Designing a minibinder against a RimJ/RimL family acetyltransferase

The target is a protein N-acetyltransferase of the RimJ/RimL family, from Actinomycetes. Its binding site spans helices, strands and loops, and mixes hydrophobic side chains with charged ones, notably arginines. The binder has 63 residues, forming two helices joined by a long loop. All structures and outcomes here are computed predictions, with no experimental measurement of binding behind them.

Target sequence: MPDLTAFDQPVGDLVPGWGPRQPTDPPADVAAMEAMVEATLSAPGMETMVLRPLGGTAAGLASFMRIDPGFGQVEVAGVLYARSLQRTRAATEAIHLLARHVFETLGYRRFEWKCDSLNEASRRAARRLGFTYEGRFRQHMVIKGRNRDTDWFSITDGEWPAVRAAHEQWLDPANFDEDGRQRSSLSEAVGGL

Starting binder sequence: SEEERLEELKKFLREIRGIIEENLEMLEDGDDDDDGYFSFDFSPEEMKEMLEERLKQIDALLA

Computed backbone of the complex, before any changes:
């Protein structure tokens, strides 16, 4: 299984994000088109990255939200994977690389994961990736007339070296057989922390 | 060139559109990932609405 690089850089070339505004006219030129693409894929306060396997087409999106350089904290959100990327080693590697950027390039102290408390799969993913559950904000939001409680998870900078080691152990090619099946799970590697 | 760049942007938008369509299909099929891989922040209903809105925006840019 080839190792896939999920990001080259945040954004500058093709990465707008989720913008709220619909264009009323076609873009007049390339620069206007680029701005409208950015507004469509990004929103204020978000930085969206494209997940692109080496030599491949765009296979997903992920965003940083609630970016606070003063406190050194950021949330990962807006994760969307193509079917070809889901359930792959590369999907896990994408989050690992985001975390590496946060802690090792930006020097931040806190990397957050949040989800609807009823989203069992998201909660399992957060724990599998080494995020620590912090709590539930009861009646945090109302979405389309329905209550949302929000579960909060984080990795702190003190935890990151051990979490990184667990990620790297799981991602090591030796952990996968000729069919690409893991020999041991990431939950086991993270559970030894 | 500008011509090449515009085509690159449209190709990129079509790639993103394809990802959105796949995710809408998976929401209809039950989006559970038994391997414990990633899931979305939003409920299935919220995600469907957001993705449908994004498709409309992308289609407007591709028109």
């Amino acid at each position: 299984m080839p190792d896939l690089t999920a990001f080259d850089q945040p954004v500058g070339d093709l990465v707008p994000g989720w913008g709220p505004r619909q264009p009323t006219d076609p873009p007049a030129d390339v620069a206007a088109m680029e701005a409208m693409v950015e507004a469509t894929l990004s929103a204020p306060g978000m930085e969206t990255m494209v997940l692109r396997p080496l030599g491949g087409t765009a296979a997903g999106l992920a965003s940083f939200m609630r970016i606070d350089p003063g406190f050194g904290q950021v949330e990962v959100a807006g994760v969307l994977y193509a079917r070809s990327l889901q359930r792959t080693r590369a999907a896990t590697e994408a989050i690992h690389l985001l975390a590496r950027h946060v802690f090792e390039t930006l020097g931040y102290r806190r990397f957050e994961w949040k989800c609807d408390s009823l989203n069992e799969a998201s909660r399992r993913a957060a724990r599998r990736l080494g995020f620590t559950y912090e709590g539930r904000f009861r009646q945090h939001m109302v979405i389309k007339g329905r209550n949302r409680d929000t579960d909060w998870f984080s990795i702190t900078d003190g935890e990151w070296p051990a979490v990184r080691a667990a990620h790297e152990q799981w991602l090591d090619p030796a952990n996968f057989d000729e069919d690409g099946r893991q020999r041991s799970s990431l939950s086991e590697a993270v559970g030894g922390l | 060139s500008e011509e090449e760049r515009l085509e690159e942007l449209k190709k990129f938008l079509r790639e993103i559109r394809g990802i959105i369509e796949e995710n809408l299909e998976m929401l209809e099929d039950g989006d559970d990932d038994d391997d414990g891989y990633f899931s979305f922040d939003f409920s299935p209903e919220e995600m469907k609405e957001m993705l449908e809105e994004r498709l409309k925006q992308i289609d407007a840019l591709l028109a």

Every design makes replacements in the running best binder, initially the starting sequence, and is compared with it.

The first design, E25D+E45K, leaves predicted affinity about the same. Binder position 25 only grazes target Arg83 with either acid. Lys45 gives up the salt bridge from Glu45 to target Arg146 but still lies against it, suggesting that this ion pair is dispensable. Neither replacement is kept.

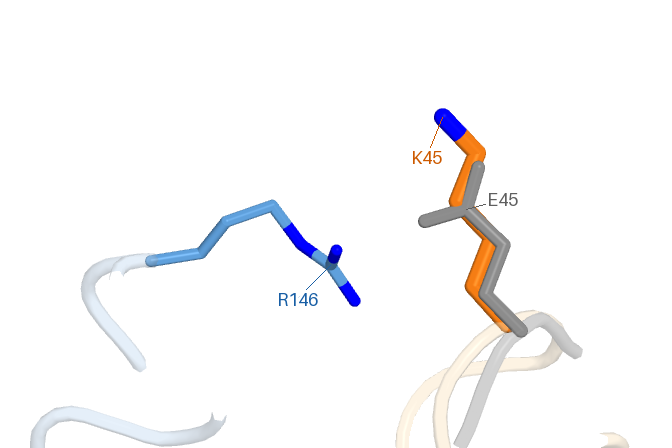
E45K beside target Arg146, with the old side chain in gray, the new one in orange and target residues in blue. Dashes in these pictures mark polar contacts in a single prediction; the text goes by what most predictions agree on, which may be fewer bonds.

F12L is predicted to strengthen binding. In the binder's first helix, Phe12 touches target Leu14 and Val50, whereas Leu12 retains only Val50. A smaller hydrophobic side chain may fit more comfortably, although the local contacts do not explain the gain. Farther away, binder Asp35 gains a salt bridge to target Arg87. This becomes the running best.

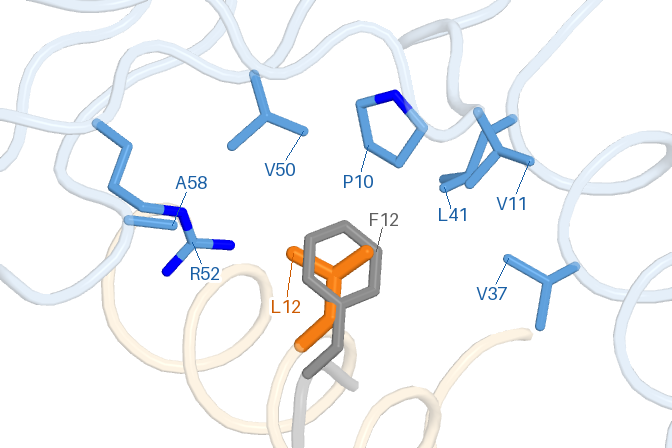
F12L among target Val37, Leu41, Val50 and Arg52.

With L61I, the modelled interface is essentially unchanged. Leu61, in the binder's second helix, rests on target Met36, Val37 and Thr40, while Ile61 meets Met33 and Met36. One set of hydrophobic contacts apparently substitutes for another, and leucine stays.

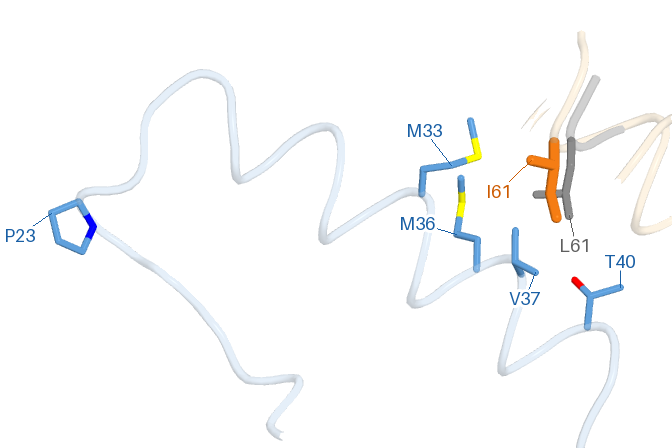
L61I near target Met33, Met36, Val37 and Thr40.

E25Q+D41P+L61Q scores below the running best. Binder Gln25 forfeits a salt bridge to target Arg83, and polar Gln61 keeps only Met36 of its helical patch. In the binder loop, Pro41 loses a salt bridge to target Arg148 and a backbone hydrogen bond with Asp116, consistent with proline's lack of an amide hydrogen. Any of these losses could matter, and the design is set aside.

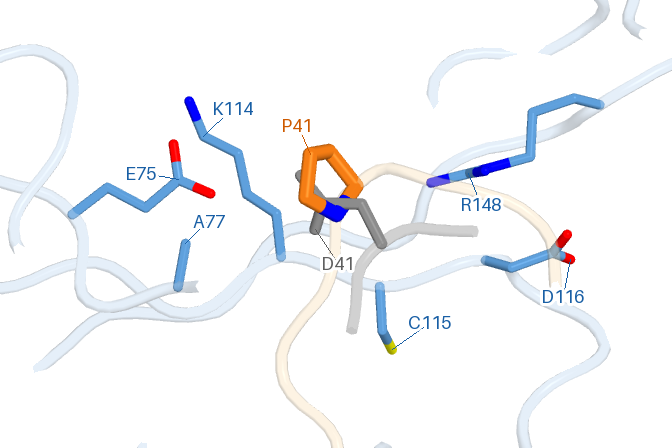
D41P near target Lys114, Asp116 and Arg148.

Y37F makes little difference to predicted binding. Without its hydroxyl, this binder loop residue loses hydrogen bonds to target Thr92 and Arg128, along with contact with Ala91 and Ala125, but still meets Tyr81. Those interactions seem to contribute little on balance. Tyrosine is retained.

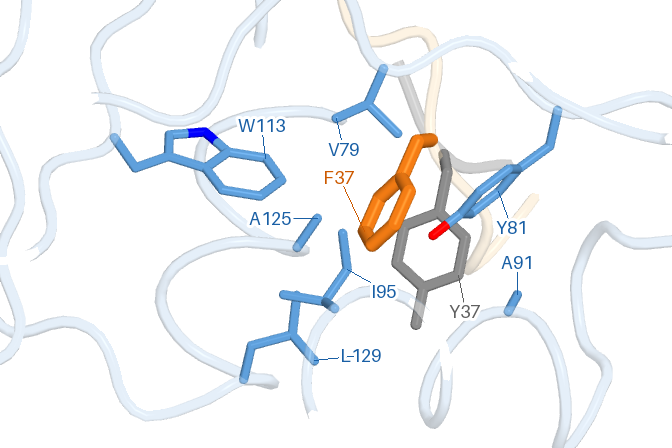
Y37F near target Tyr81, Ala91 and Ala125.

The modelled interaction gets stronger with S39N+F42L. Binder Ser39 touches target Val79 and Trp113 and hydrogen-bonds to the Val79 backbone; Asn39 instead lies against Ala77 and Trp113. Leu42 gives up the contacts of Phe42 with target Pro16 and Ile143, while binder Glu46 gains a salt bridge to target Arg146. The loop may be settling differently, but neither replacement can be credited alone. Both are carried forward.

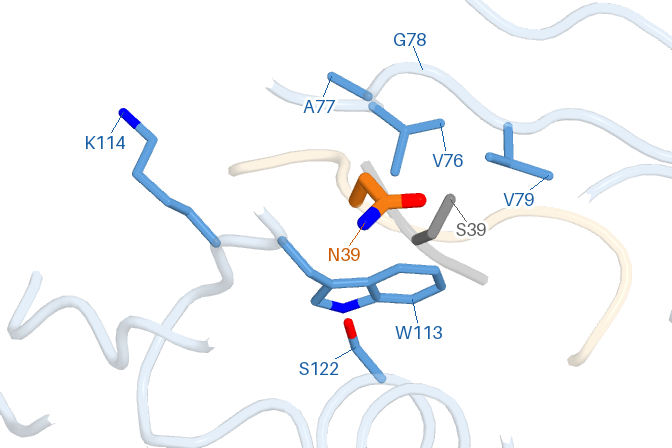
S39N among target Ala77, Val79 and Trp113.

L6I+Y37P+F38L is expected to enhance affinity. Binder residue 6 shifts from target Met33 to Val30, and Pro37 touches target Leu80, as Tyr37 does in the running best. Leu38 preserves the backbone hydrogen bond with target Val79 and the contacts with Tyr81 and Trp113, trading Ala125 for Ala121 and Ser122. Binder Asp34 also gains a salt bridge to target Arg124. Proline may steady the loop while leucine occupies the hydrophobic hollow. The whole set enters the running best.

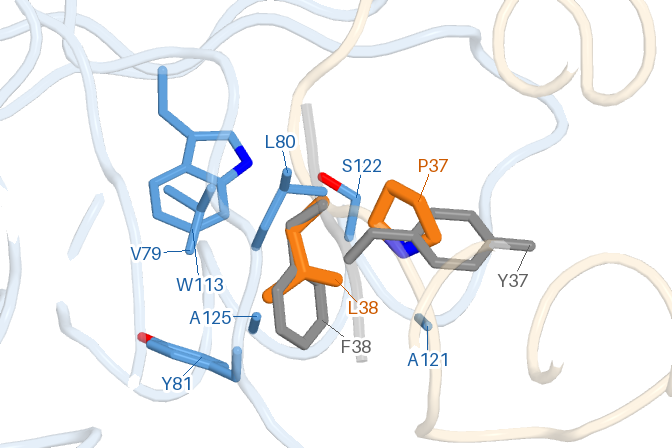
F38L and Y37P near target Val79, Leu80, Tyr81 and Trp113.

The design E22D+D41E+P44F+L51F scores above the running best and takes its place. Binder Asp22 keeps the contacts of Glu22 with target Ala82 and Arg83. The longer Glu41 preserves a salt bridge to target Lys114 and adds hydrogen bonds to Thr150 and, through its backbone, Arg148. In the second helix, Phe44 reaches target Asn119 where proline has no lasting contact, and Phe51 covers target Leu80, which leucine only brushes. Greater reach is a plausible common theme, though the effects cannot be separated.

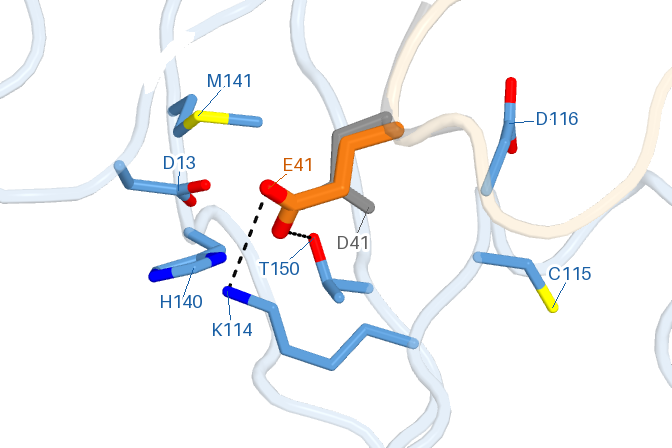
D41E near target Lys114, Met141 and Thr150.

P37F+N39S+Q57W is expected to reduce affinity. Binder Phe37 loses contact with target Leu80. Ser39 still makes several hydrogen bonds but no longer rests against target Val76, Ala77 and Val79. Trp57 adds contacts with target Gln22, Pro23 and Ala39, which seemingly cannot offset a looser fit of the loop. None is kept.

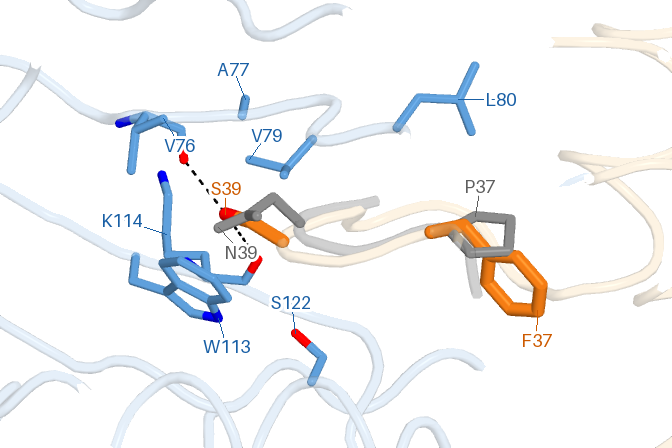
N39S and P37F near target Val76, Ala77, Leu80 and Trp113.

With E15R, the modelled interface deteriorates sharply. Glu15, in the binder's first helix, forms a salt bridge with target Arg52 and a hydrogen bond to the Ala58 backbone. Arg15 loses both and engages only Thr57. Positive charge near Arg52 and the loss of a hydrogen bond acceptor probably share the blame, and glutamate stays.

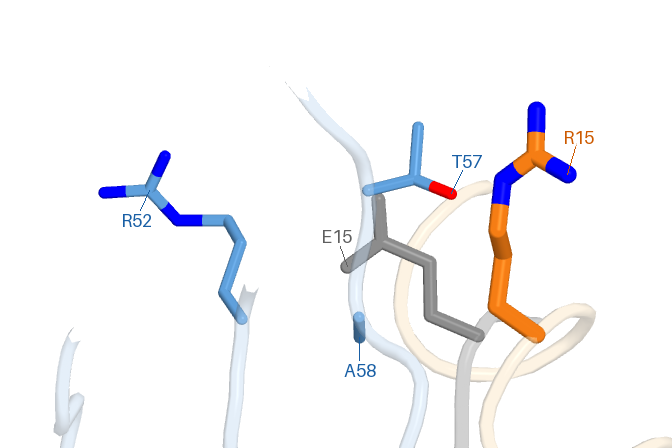
E15R beside target Arg52, Thr57 and Ala58.

E15Q+D29M+E45L scores about level with the running best and is not adopted. Binder Gln15 loses the salt bridge to target Arg52 but preserves the Ala58 backbone hydrogen bond and the contact with Thr57. Binder positions 29 and 45 have little or no target contact before or after. Unless the replacements offset one another, reach and hydrogen bonding at position 15 appear to matter more than negative charge.

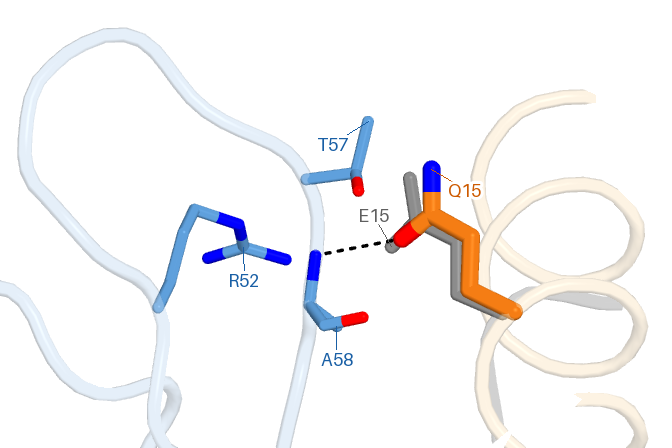
E15Q beside target Arg52, Thr57 and Ala58.

For M26E+D33N+L61M, the modelled interface improves. Binder Met26 merely lies against target Arg83 and Gln86, whereas Glu26 forms a salt bridge with the first and a hydrogen bond with the second. Binder residue 33 trades a backbone hydrogen bond to target Arg87 for a hydrogen bond to Gln86. Flexible Met61 touches target Thr40 as well as Met36 and Val37. Each suits the chemistry of its surroundings, and together they form the new running best.

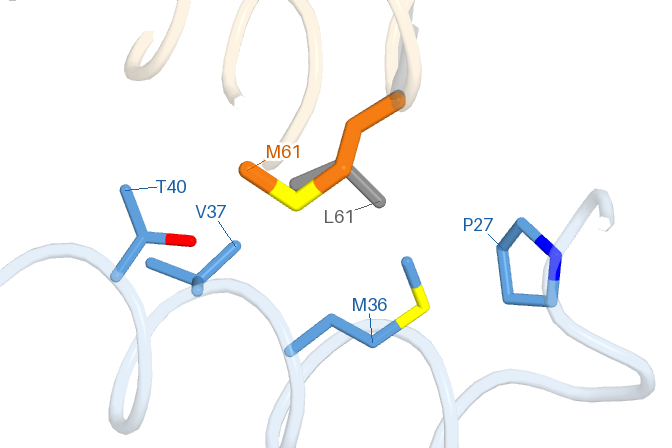
L61M against target Met36, Val37 and Thr40.

G36A+R54W+Q57K is predicted to weaken binding greatly. Ala36, in the binder loop, loses glycine's faint contact with target Val79, and binder Asp35 and Asn39 lose contact with target Tyr81 and Val76, respectively. In the second helix, Trp54 and Lys57 both engage target Thr40 more than their predecessors do. The losses point toward the loop, but this design cannot establish the cause. It is discarded.

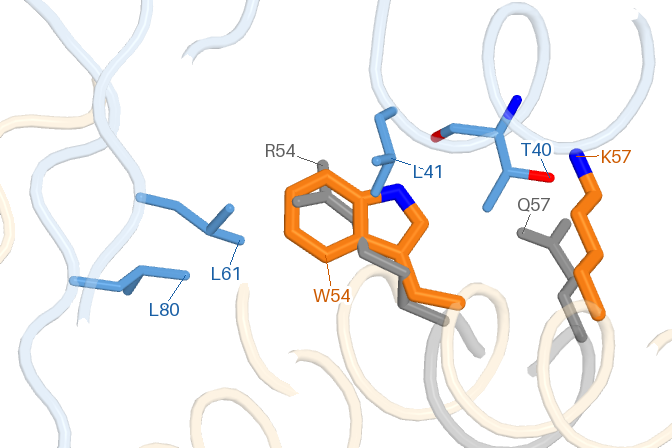
R54W and Q57K near target Thr40 and Leu41.

The modelled interaction also gets much weaker with E15N+N39T+F40T+R54Y. The short binder Asn15 loses both the salt bridge to target Arg52 and the hydrogen bond to Ala58. Thr39 makes none of asparagine's contacts along target Val76 to Val79. Thr40 finds hydrogen bonds to target Lys114 and Arg148 but surrenders the contacts of Phe40 with Gly78, Leu80 and Asp116. Tyr54 has no lasting partner. Several anchors appear to be disturbed at once, and the running best stands.

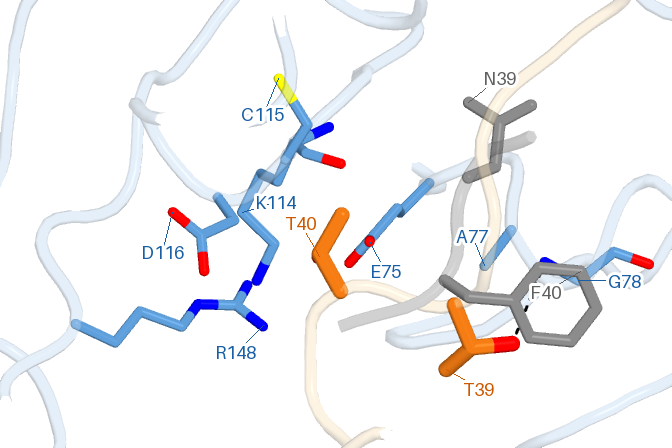
F40T and N39T near target Ala77, Gly78, Lys114 and Asp116.

R54W+L55I+Q57K has no clear effect on predicted affinity. Binder Trp54 and Ile55 make no persistent target contact, and Lys57 leans on target Thr40, which glutamine only skims. This stretch of helix seems tolerant, and the replacements are not carried forward.

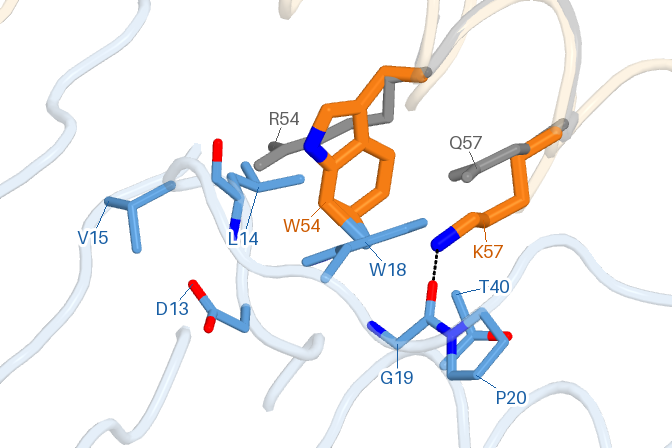
R54W and Q57K with target Trp18, Pro20 and Thr40.

Q57K alone scores about the same as the running best. Glutamine and lysine both make only slight contact with target Thr40, although binder Arg54 gains a hydrogen bond to that residue's backbone. Position 57 looks peripheral, and glutamine remains.

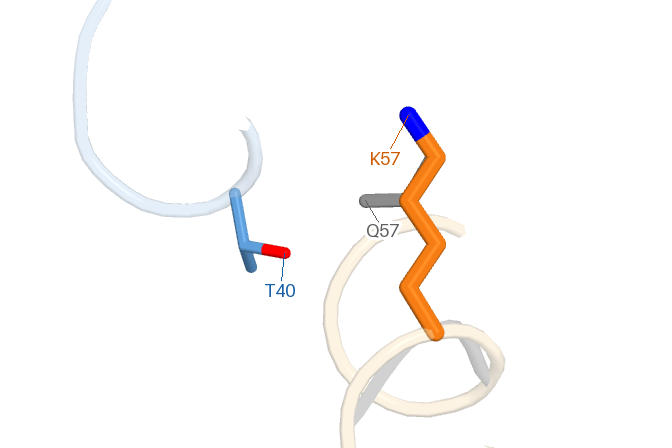
Q57K beside target Thr40.

G36A alone is predicted to weaken binding. The binder residue exchanges a glancing contact with target Val79 for one with Gln86, which hardly explains the result. Glycine may permit a loop conformation that alanine strains. This replacement probably contributes to the decline with G36A+R54W+Q57K, though that loss is larger. Glycine is kept.

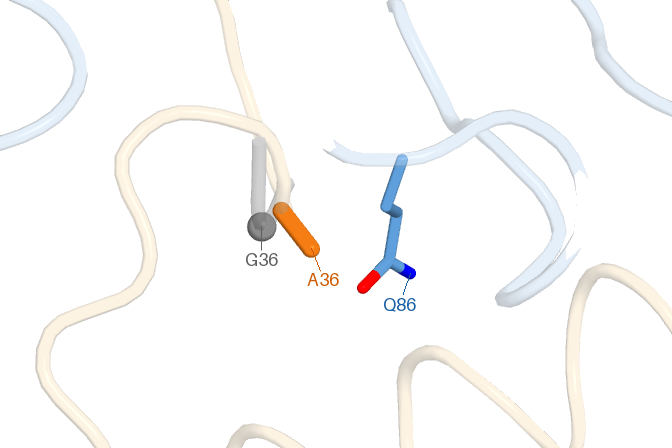
G36A beside target Gln86.

The best design overall carries L6I+F12L+E22D+M26E+D33N+Y37P+F38L+S39N+D41E+F42L+P44F+L51F+L61M. It scores far above the starting binder, and its interface is predicted with confidence.

Final binder sequence: SEEERIEELKKLLREIRGIIEDNLEELEDGDDNDDGPLNFELSFEEMKEMFEERLKQIDAMLA

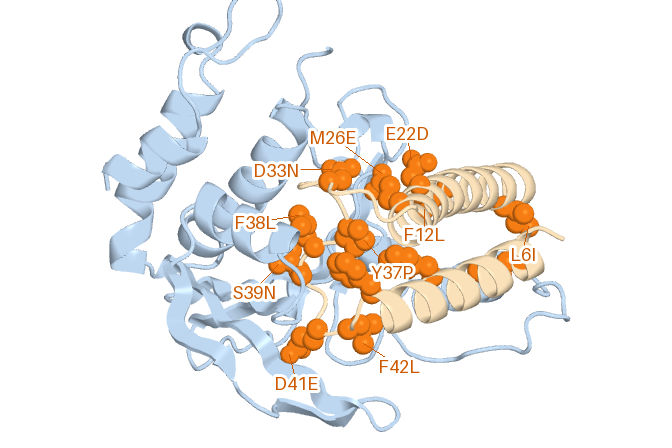
The final complex, with the target in pale blue, the binder in pale orange and side chains that differ from the start as orange spheres.

Against this target, the predictions favor a first helix with aliphatic side chains at binder positions 6, 9, 12, 13, 16 and 19, covering a surface that includes target Val30, Met33, Val37, Val50 and Leu80. Position 15 suits glutamate, and apparently glutamine, able to hydrogen-bond to the target Ala58 backbone. Acidic residues at binder positions 25 and 26 complement target Arg83. In the loop, the favored pattern is Gly36, Pro37, Leu38, Asn39, Phe40 and Glu41, combining backbone hydrogen bonds with a close fit around target Val79, Leu80 and Trp113 and a salt bridge to Lys114. The second helix offers Phe44 to target Asn119, Phe51 to Leu80 and a hydrophobic residue at 61 to Met36 and Val37, while positions 45, 54, 55 and 57 look permissive. Many of these preferences rest on combined replacements. The clearest things to avoid are arginine at binder position 15 and alanine at 36; with less certainty, the predictions also disfavor asparagine at 15, small side chains at 39 and 40, proline at 41 and glutamine at 61.